The target is an AbfB domain-containing protein from Actinoplanes.

Target sequence, which may be one domain of the protein: MSLSSANAAGRYVTAPGGYVLLTAVGPDDPVAARRQATFQVVAGLNDRTCFSFRSADGRYLRHASWRLRLNPSDGSALFRGDATFCPQAGQPAGSVLLESSNYPGWFLRHRGDELWVDQFDGSPGFRADGSFLVRPALAD

Starting nanobody, numbered sequentially along the chain: EVKLVESGGGLVQPGGSLRLSCAASGSISSFLSMGWYRQTPGKQRDLVADIFSNGGTYYGDSVKGRFTISRDNTKNTVYLQMNSLKPEDTAVYYCYGLSLSGDEYWGQGTQVTVSS

Co-folded model of the target and the binder:
Amino acid sequence: MSLSSANAAGRYVTAPGGYVLLTAVGPDDPVAARRQATFQVVAGLNDRTCFSFRSADGRYLRHASWRLRLNPSDGSALFRGDATFCPQAGQPAGSVLLESSNYPGWFLRHRGDELWVDQFDGSPGFRADGSFLVRPALAD
Amino acid sequence: EVKLVESGGGLVQPGGSLRLSCAASGSISSFLSMGWYRQTPGKQRDLVADIFSNGGTYYGDSVKGRFTISRDNTKNTVYLQMNSLKPEDTAVYYCYGLSLSGDEYWGQGTQVTVSS
Repeated sequence: MSLSSANAAGRYVTAPGGYVLLTAVGPDDPVAARRQATFQVVAGLNDRTCFSFRSADGRYLRHASWRLRLNPSDGSALFRGDATFCPQAGQPAGSVLLESSNYPGWFLRHRGDELWVDQFDGSPGFRADGSFLVRPALAD
Repeated sequence: EVKLVESGGGLVQPGGSLRLSCAASGSISSFLSMGWYRQTPGKQRDLVADIFSNGGTYYGDSVKGRFTISRDNTKNTVYLQMNSLKPEDTAVYYCYGLSLSGDEYWGQGTQVTVSS
């Protein structure tokens, strides 16, 4: 599966390195670029009613110092909490907000091209930046 | 392969109630969300209600307070309780599922008609 921004059409959550970015990716891009936007959703490492996002090489999306990263699990409770996100209804309808499991009230959102976990401020702008669409994988 | 089958549609007078059911042929634990869309002729399908894997719910503004979505994981079934029905609720109601892999599943649709 892939995650696209609900307010920035054609831009996807990608992990070209250790940091996660919101980048333009399409079906005609190189396989390597499409794979950087492709994740497997698994039961949340900290809460099985929530989710964790695993890359093909076994690393996980997780926040650290509030920035979203792609890191291997160290097996710790901290990592499990950092890597677990709980869904809520986003804006528009059909999109999702992703709340941090270990920091309730803090949500994944983009700041331009960067992905951060920030405290929800109630604004429509925050909700728009934090809303993602679950899409089919862009690569095998 | 999961199939979604709706039931419970029909003709009802304004102010009446209906309960829709959506039975899945497999485990619904593999879905991020399940829900209901509705469509009138010539229009796009509108989201009516969603229920997420963690039990969180969402309702469209026009149905909030009148409709209730619920699920029974042991029966792999999602329900939509529709109360205080209005003529504007007349539509084909589709069960919808979004898998954790990003795949979309649609039922065949069930007609709901609210008319005196």

All structures here are computed models of the nanobody with its target, so every binding outcome is a prediction rather than a measurement.

The first variant makes three changes to the binder: L to Y at position 32 in CDR1, F to N at 52 in CDR2, and S to I at 101 in CDR3. It comes out far behind the starting design in the prediction. Originally, L32 rests against the target's F51, P87 and V134, F52 covers its P87, Q88, A89 and V96, and S101 only grazes the surface. The variant cannot be placed with confidence. Adding polar groups at two largely hydrophobic contacts is a plausible cause, though the changes cannot be separated.

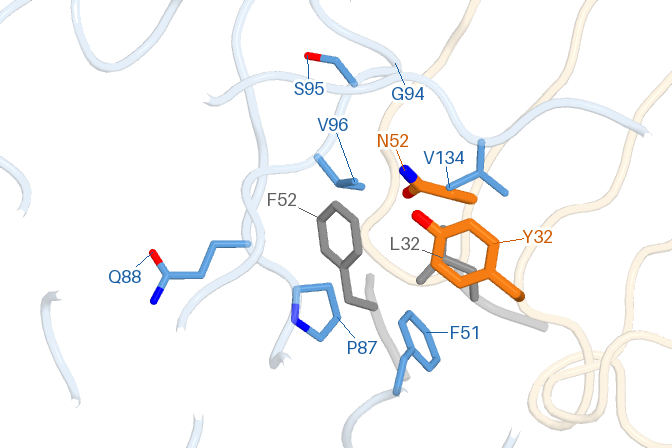
L to Y at 32 and F to N at 52 near target F51, P87, V96 and V134, with old side chains gray, new ones orange and target residues blue. Only one of the repeated predictions is pictured each time, with dashes for its possible hydrogen bonds; some don't hold up in repeat predictions, and the text doesn't count them.

Again from the starting design, CDR3 takes L to I at position 98, L to I at 100, and S to D at 101. The calculation strongly disfavors this set. The binder's L98 had touched target V134, and its L100 had leaned on target V41 and F51; now no reliable pose emerges. Isoleucine is as hydrophobic as leucine but branches closer to the backbone, and aspartate adds a charge, so either shape or charge could be responsible.

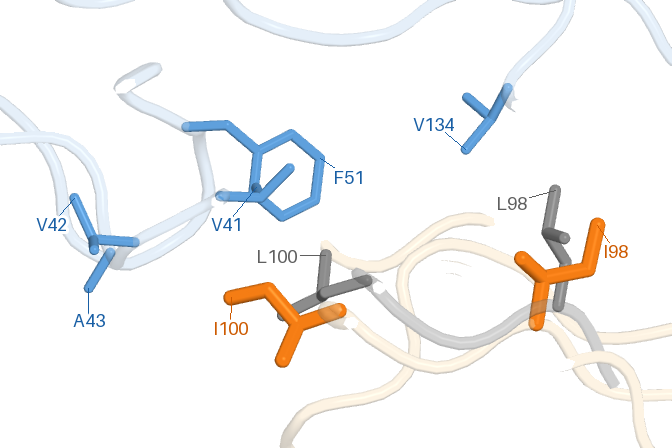
L to I at 98 and 100, overlaid on the earlier design's pose, with target V41, F51 and V134.

Changing Y to G at position 58, in CDR2, is computed to be unfavorable. The tyrosine lies against the target's A89 and A93, and without it the modelled placement becomes uncertain. Glycine removes the side chain and loosens the backbone, and either loss could matter.

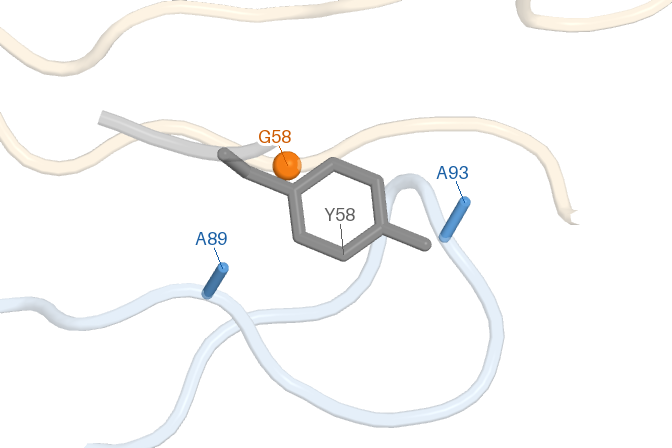
Y to G at position 58, beside target A89 and A93.

With S to T at position 101, the binder comes out ahead in the prediction, and this becomes the best design so far. Both residues only brush the target's M1, R135, P136 and A137, so the contacts do not explain the gain. Threonine keeps the hydroxyl and adds a methyl group, which might steady the loop.

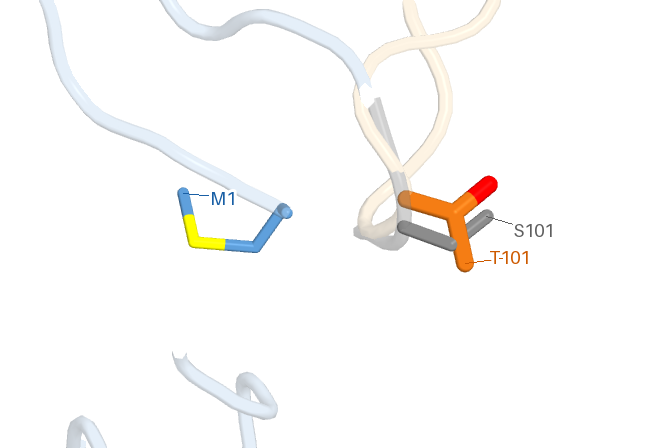
S to T at position 101, with target M1.

On that background, the next variant combines L to D at position 32, F to L at 52, and S to G at 53. It is computed to be highly unfavorable. These three binder residues had together covered target F51, V134 and the stretch from P87 to A89, and the model no longer settles on a pose. Burying aspartate against hydrophobic residues would be costly, and the other two changes both take away contact surface, so each is suspect.

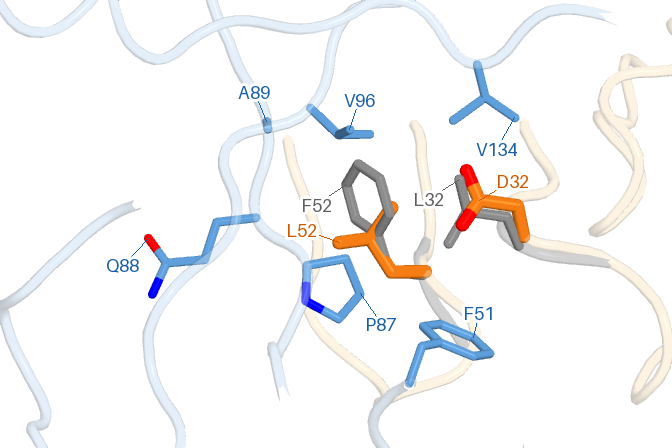
L to D at 32 and F to L at 52, overlaid on the earlier design's pose, with target F51, P87, A89 and V134.

Another trio consists of L to F at position 32, Y to N at 58, and D to N at 103 in CDR3. The calculation favors it, and all three changes are carried forward. F32 keeps leucine's contacts with target F51, P87 and V134 and also reaches V96. N58 touches target A89 as the tyrosine did, while position 103 loses its charge and stays on the fringe of target P136. A fuller fit in the hydrophobic patch is an attractive explanation, but the gain belongs to the three together. Position 58 evidently need not be aromatic.

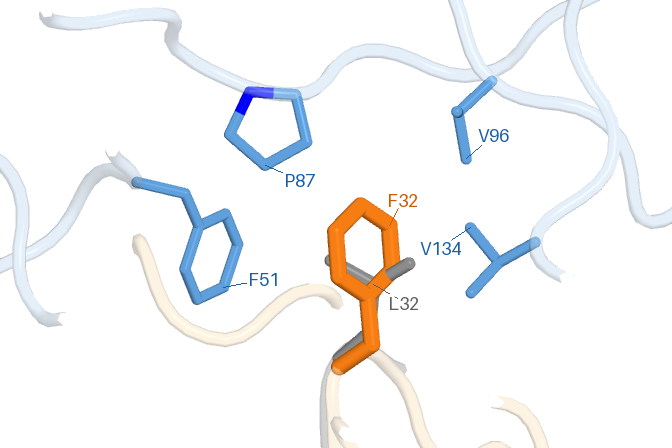
L to F at position 32, among target F51, P87, V96 and V134.

Next comes G to R at position 102, in CDR3, which falls far behind the best design so far in the prediction. The glycine sits just off the target's M1, V134, R135 and P136; with arginine, there is no trustworthy pose. A long, positive side chain may not fit there, especially near target R135, or the loop may need a backbone shape that glycine adopts easily.

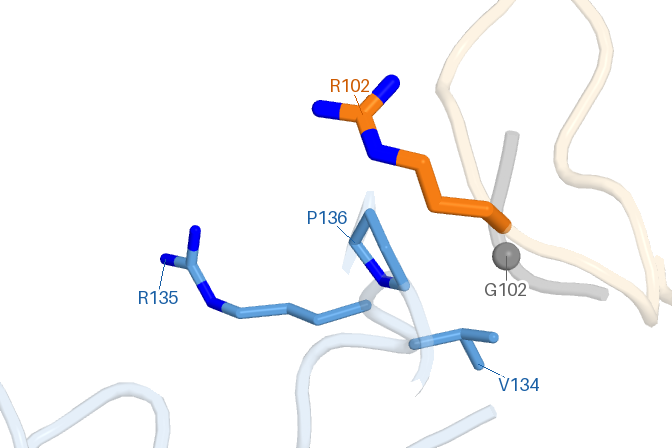
G to R at position 102, near target V134, R135 and P136.

A change of G to N at position 56, in CDR2, is computed to be favorable and joins the best design so far. Glycine made no consistent contact, whereas asparagine forms a hydrogen bond to the backbone of target P87. Proline has no backbone NH, but its carbonyl can accept a hydrogen bond from an amide side chain. That new link probably helps, and the binder's F32 also picks up a contact with target F53.

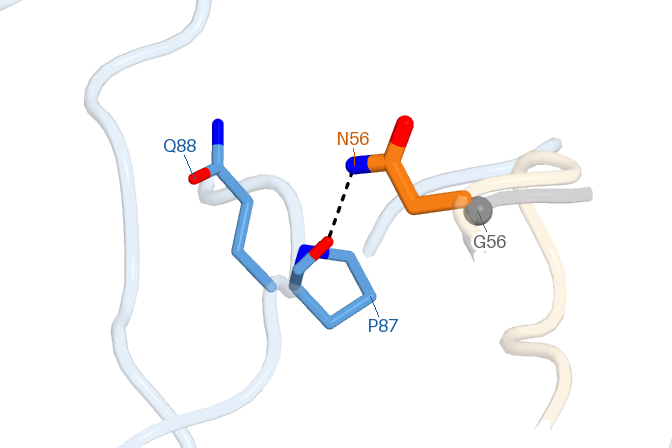
G to N at position 56, beside target P87 and Q88.

Putting a ring into CDR3, with L to F at position 98, is heavily disfavored by the calculation. Leucine rested on target V134 alone, and phenylalanine extends to M1, R135 and P136 as well. But the binder shifts: its F32 loses target V41 and F53, and its F52 loses target A89. The larger side chain appears to gain local contact at the expense of the fit elsewhere.

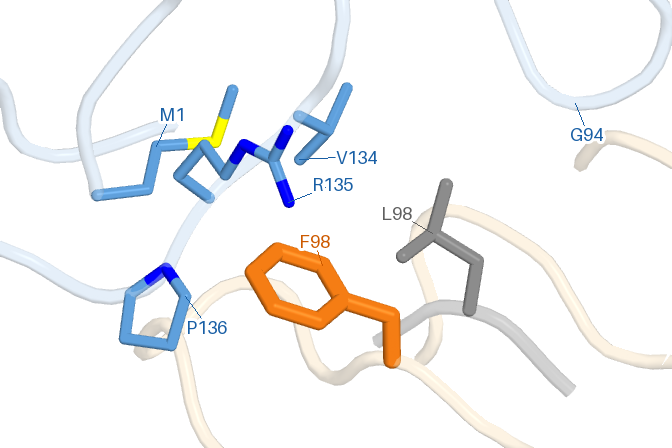
L to F at position 98, with target M1, V134, R135 and P136.

Tried alone, L to I at position 100 comes out about level in the prediction, and leucine stays. Either side chain sits against target V41 and F51, so this hydrophobic spot seems to accept both shapes. That points toward the changes at 98 or 101 as the trouble in the earlier CDR3 trio, although the surrounding design has since changed.

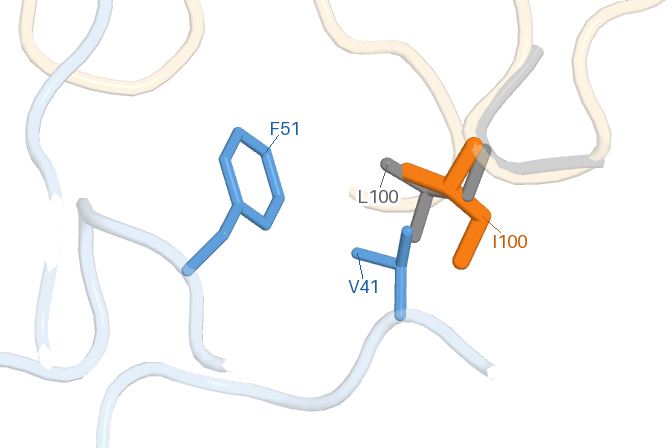
L to I at position 100, against target V41 and F51.

The change from S to P at position 53 comes out ahead in the prediction and is kept. Serine had a hydrogen bond to the backbone of target T49, which proline gives up to lie against target F51. Meanwhile, the binder's F32 regains target V96 and lets go of V41 and F53. Proline rings pair well with aromatic rings and also restrict the backbone, and those benefits may outweigh the lost hydrogen bond.

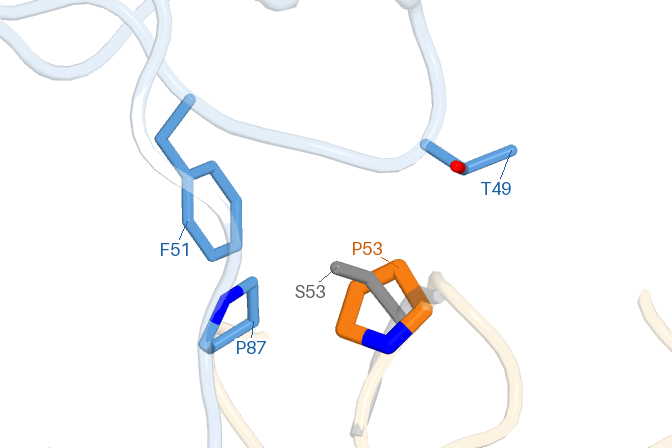
S to P at position 53, with target T49, F51 and P87.

For T to M at position 101, the calculation shows no real difference, so threonine remains. The longer methionine still only skims target M1 and R135 through A137. Its extra hydrophobic surface apparently finds little to bury, and the tie suggests that threonine's hydroxyl is not essential.

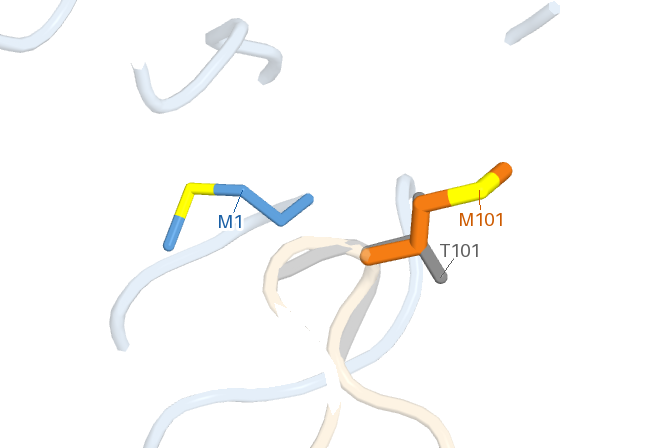
T to M at position 101, with target M1.

Elsewhere in CDR3, S to D at position 99 is computed to be unfavorable. Serine makes a glancing contact with target V134, and aspartate has no steady contact at all. So small a loss hardly explains the result. A charge between the binder's two hydrophobic contacts, L98 and L100, may be poorly accommodated or may alter the loop.

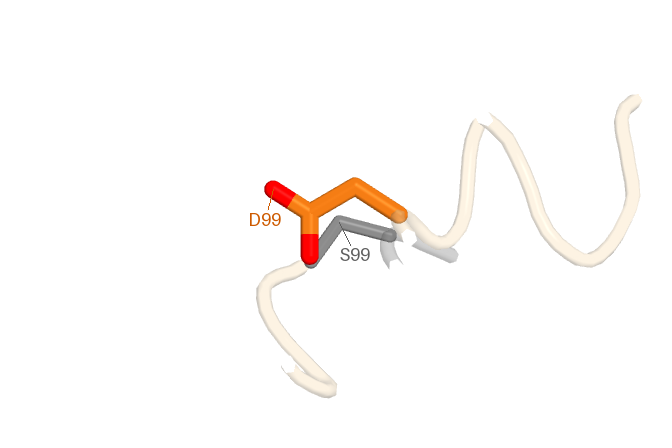
S to D at position 99, with no target residue close enough to be drawn.

A variant with F to S at position 32 trails the best design so far by a wide margin in the prediction. The phenylalanine spans target F51, V96 and V134, and with serine the binder has no dependable placement. A small polar residue presumably leaves that hydrophobic patch unfilled. Because this change stands alone, it shows the importance of position 32 more directly than the combinations containing tyrosine or aspartate.

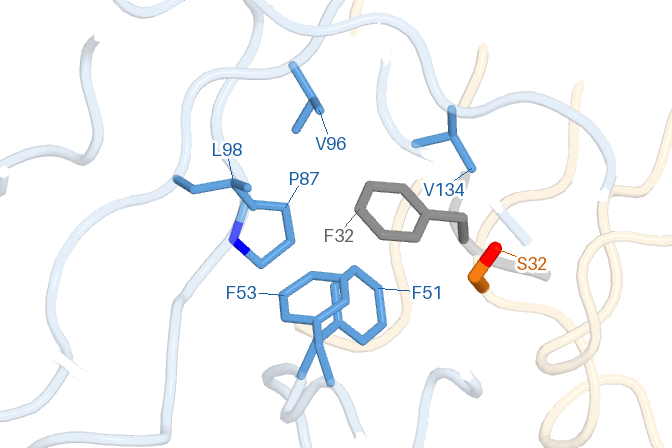
F to S at position 32, with target F51, P87, V96 and V134.

Changing N to L at position 56, T to R at 101, and G to Y at 102 is strongly disfavored by the calculation. Beforehand, N56 bonds to the backbone of target P87, and the two CDR3 residues lie lightly along target M1, R135 and P136. Afterward, the pose is unresolved. Leucine's side chain cannot make that hydrogen bond, and two bulky residues may crowd the edge of the site. Blame cannot be assigned, but the result echoes the earlier replacement of G102 with a large residue.

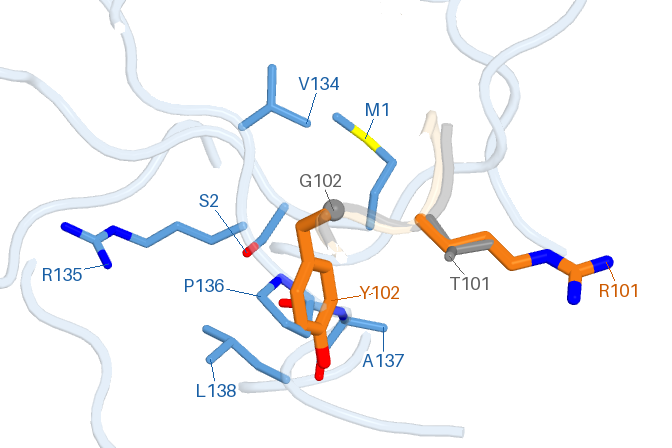
T to R at 101 and G to Y at 102, overlaid on the earlier design's pose, with target M1, V134, R135 and P136.

The combination of P to K at position 53, N to A at 56, and S to L at 99 comes out far behind in the prediction. Lysine still contacts target F51, and leucine, like serine, scarcely reaches target V134. The clearest difference is at 56, where alanine loses the hydrogen bond and merely grazes target P87. That loss may contribute, along with trading a rigid proline for a flexible, charged side chain.

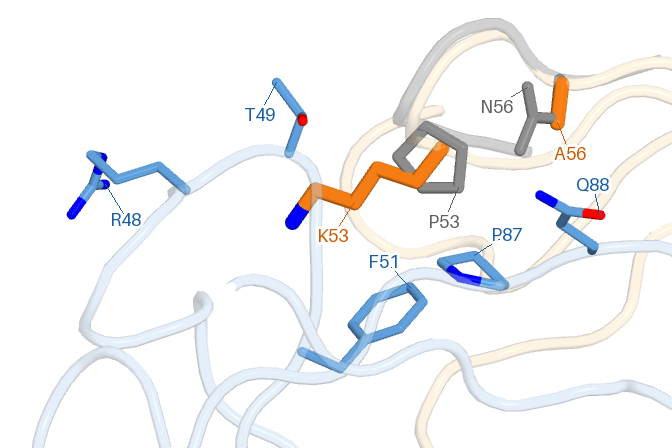
P to K at 53 and N to A at 56, near target T49, F51 and P87.

On its own, P to A at position 53 is computed to be unfavorable. Alanine also touches target F51, and the binder's F32 even adds a contact with target P87, so the contacts alone do not account for the drop. Since proline outperforms both serine and alanine here, its ring shape or its hold on the CDR2 backbone is the likely advantage.

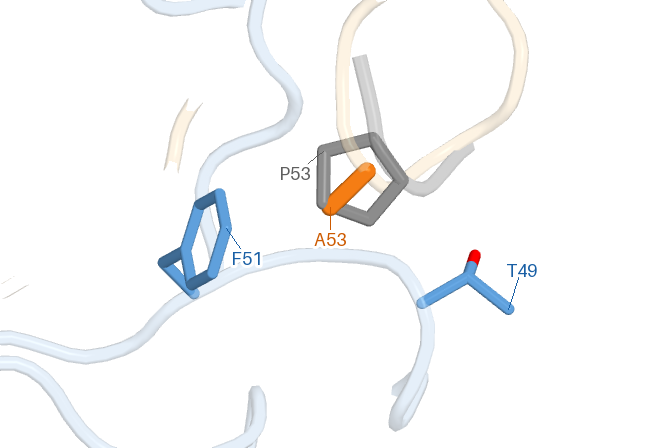
P to A at position 53, beside target T49 and F51.

The best design overall is therefore the one reached with S to P at position 53. It carries F32, P53, N56, N58, T101 and N103 in place of the starting residues, has a confidently modelled interface, and comes out far ahead of the start in the prediction.

Final sequence: EVKLVESGGGLVQPGGSLRLSCAASGSISSFFSMGWYRQTPGKQRDLVADIFPNGNTNYGDSVKGRFTISRDNTKNTVYLQMNSLKPEDTAVYYCYGLSLTGNEYWGQGTQVTVSS

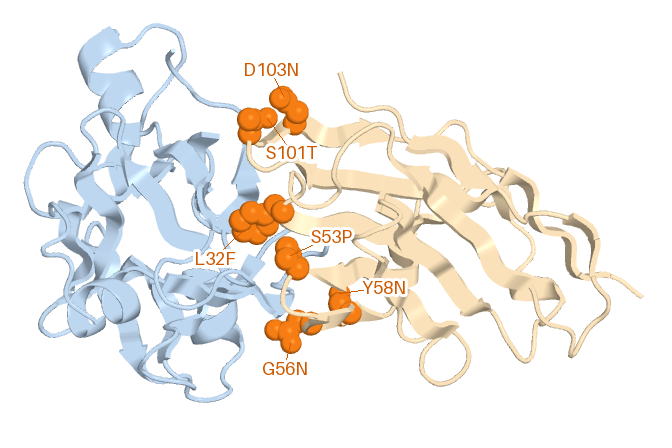
The whole final complex, with the target pale blue, the binder pale orange and the side chains that differ from the start as orange spheres.

For this target, the predictions favor hydrophobic coverage of the surface formed by its V41, F51, P87, V96 and V134. On the binder, that means a large nonpolar residue at 32, with phenylalanine in the best design, and proline at 53 against target F51. Leucine at 98 meets target V134, and either leucine or isoleucine at 100 meets target V41 and F51. The binder's F52 covers target P87 through A89 and V96, though it was never changed alone.

The favored polar contacts go to the target's backbone. Binder N56 hydrogen bonds to P87, and binder N54, which was never varied, bonds to both P87 and T49. At the margins, tyrosine or asparagine at 58 can reach target A89, framework L47 touches target A93, and threonine or methionine serves at 101.

The calculations argue against a small polar residue at 32, alanine in place of proline at 53, glycine at 58, phenylalanine at 98 and aspartate at 99. They also favor keeping glycine at 102 over a bulky replacement. Above all, an added contact is worth little in these predictions if it moves the rest of the binder off the hydrophobic patch.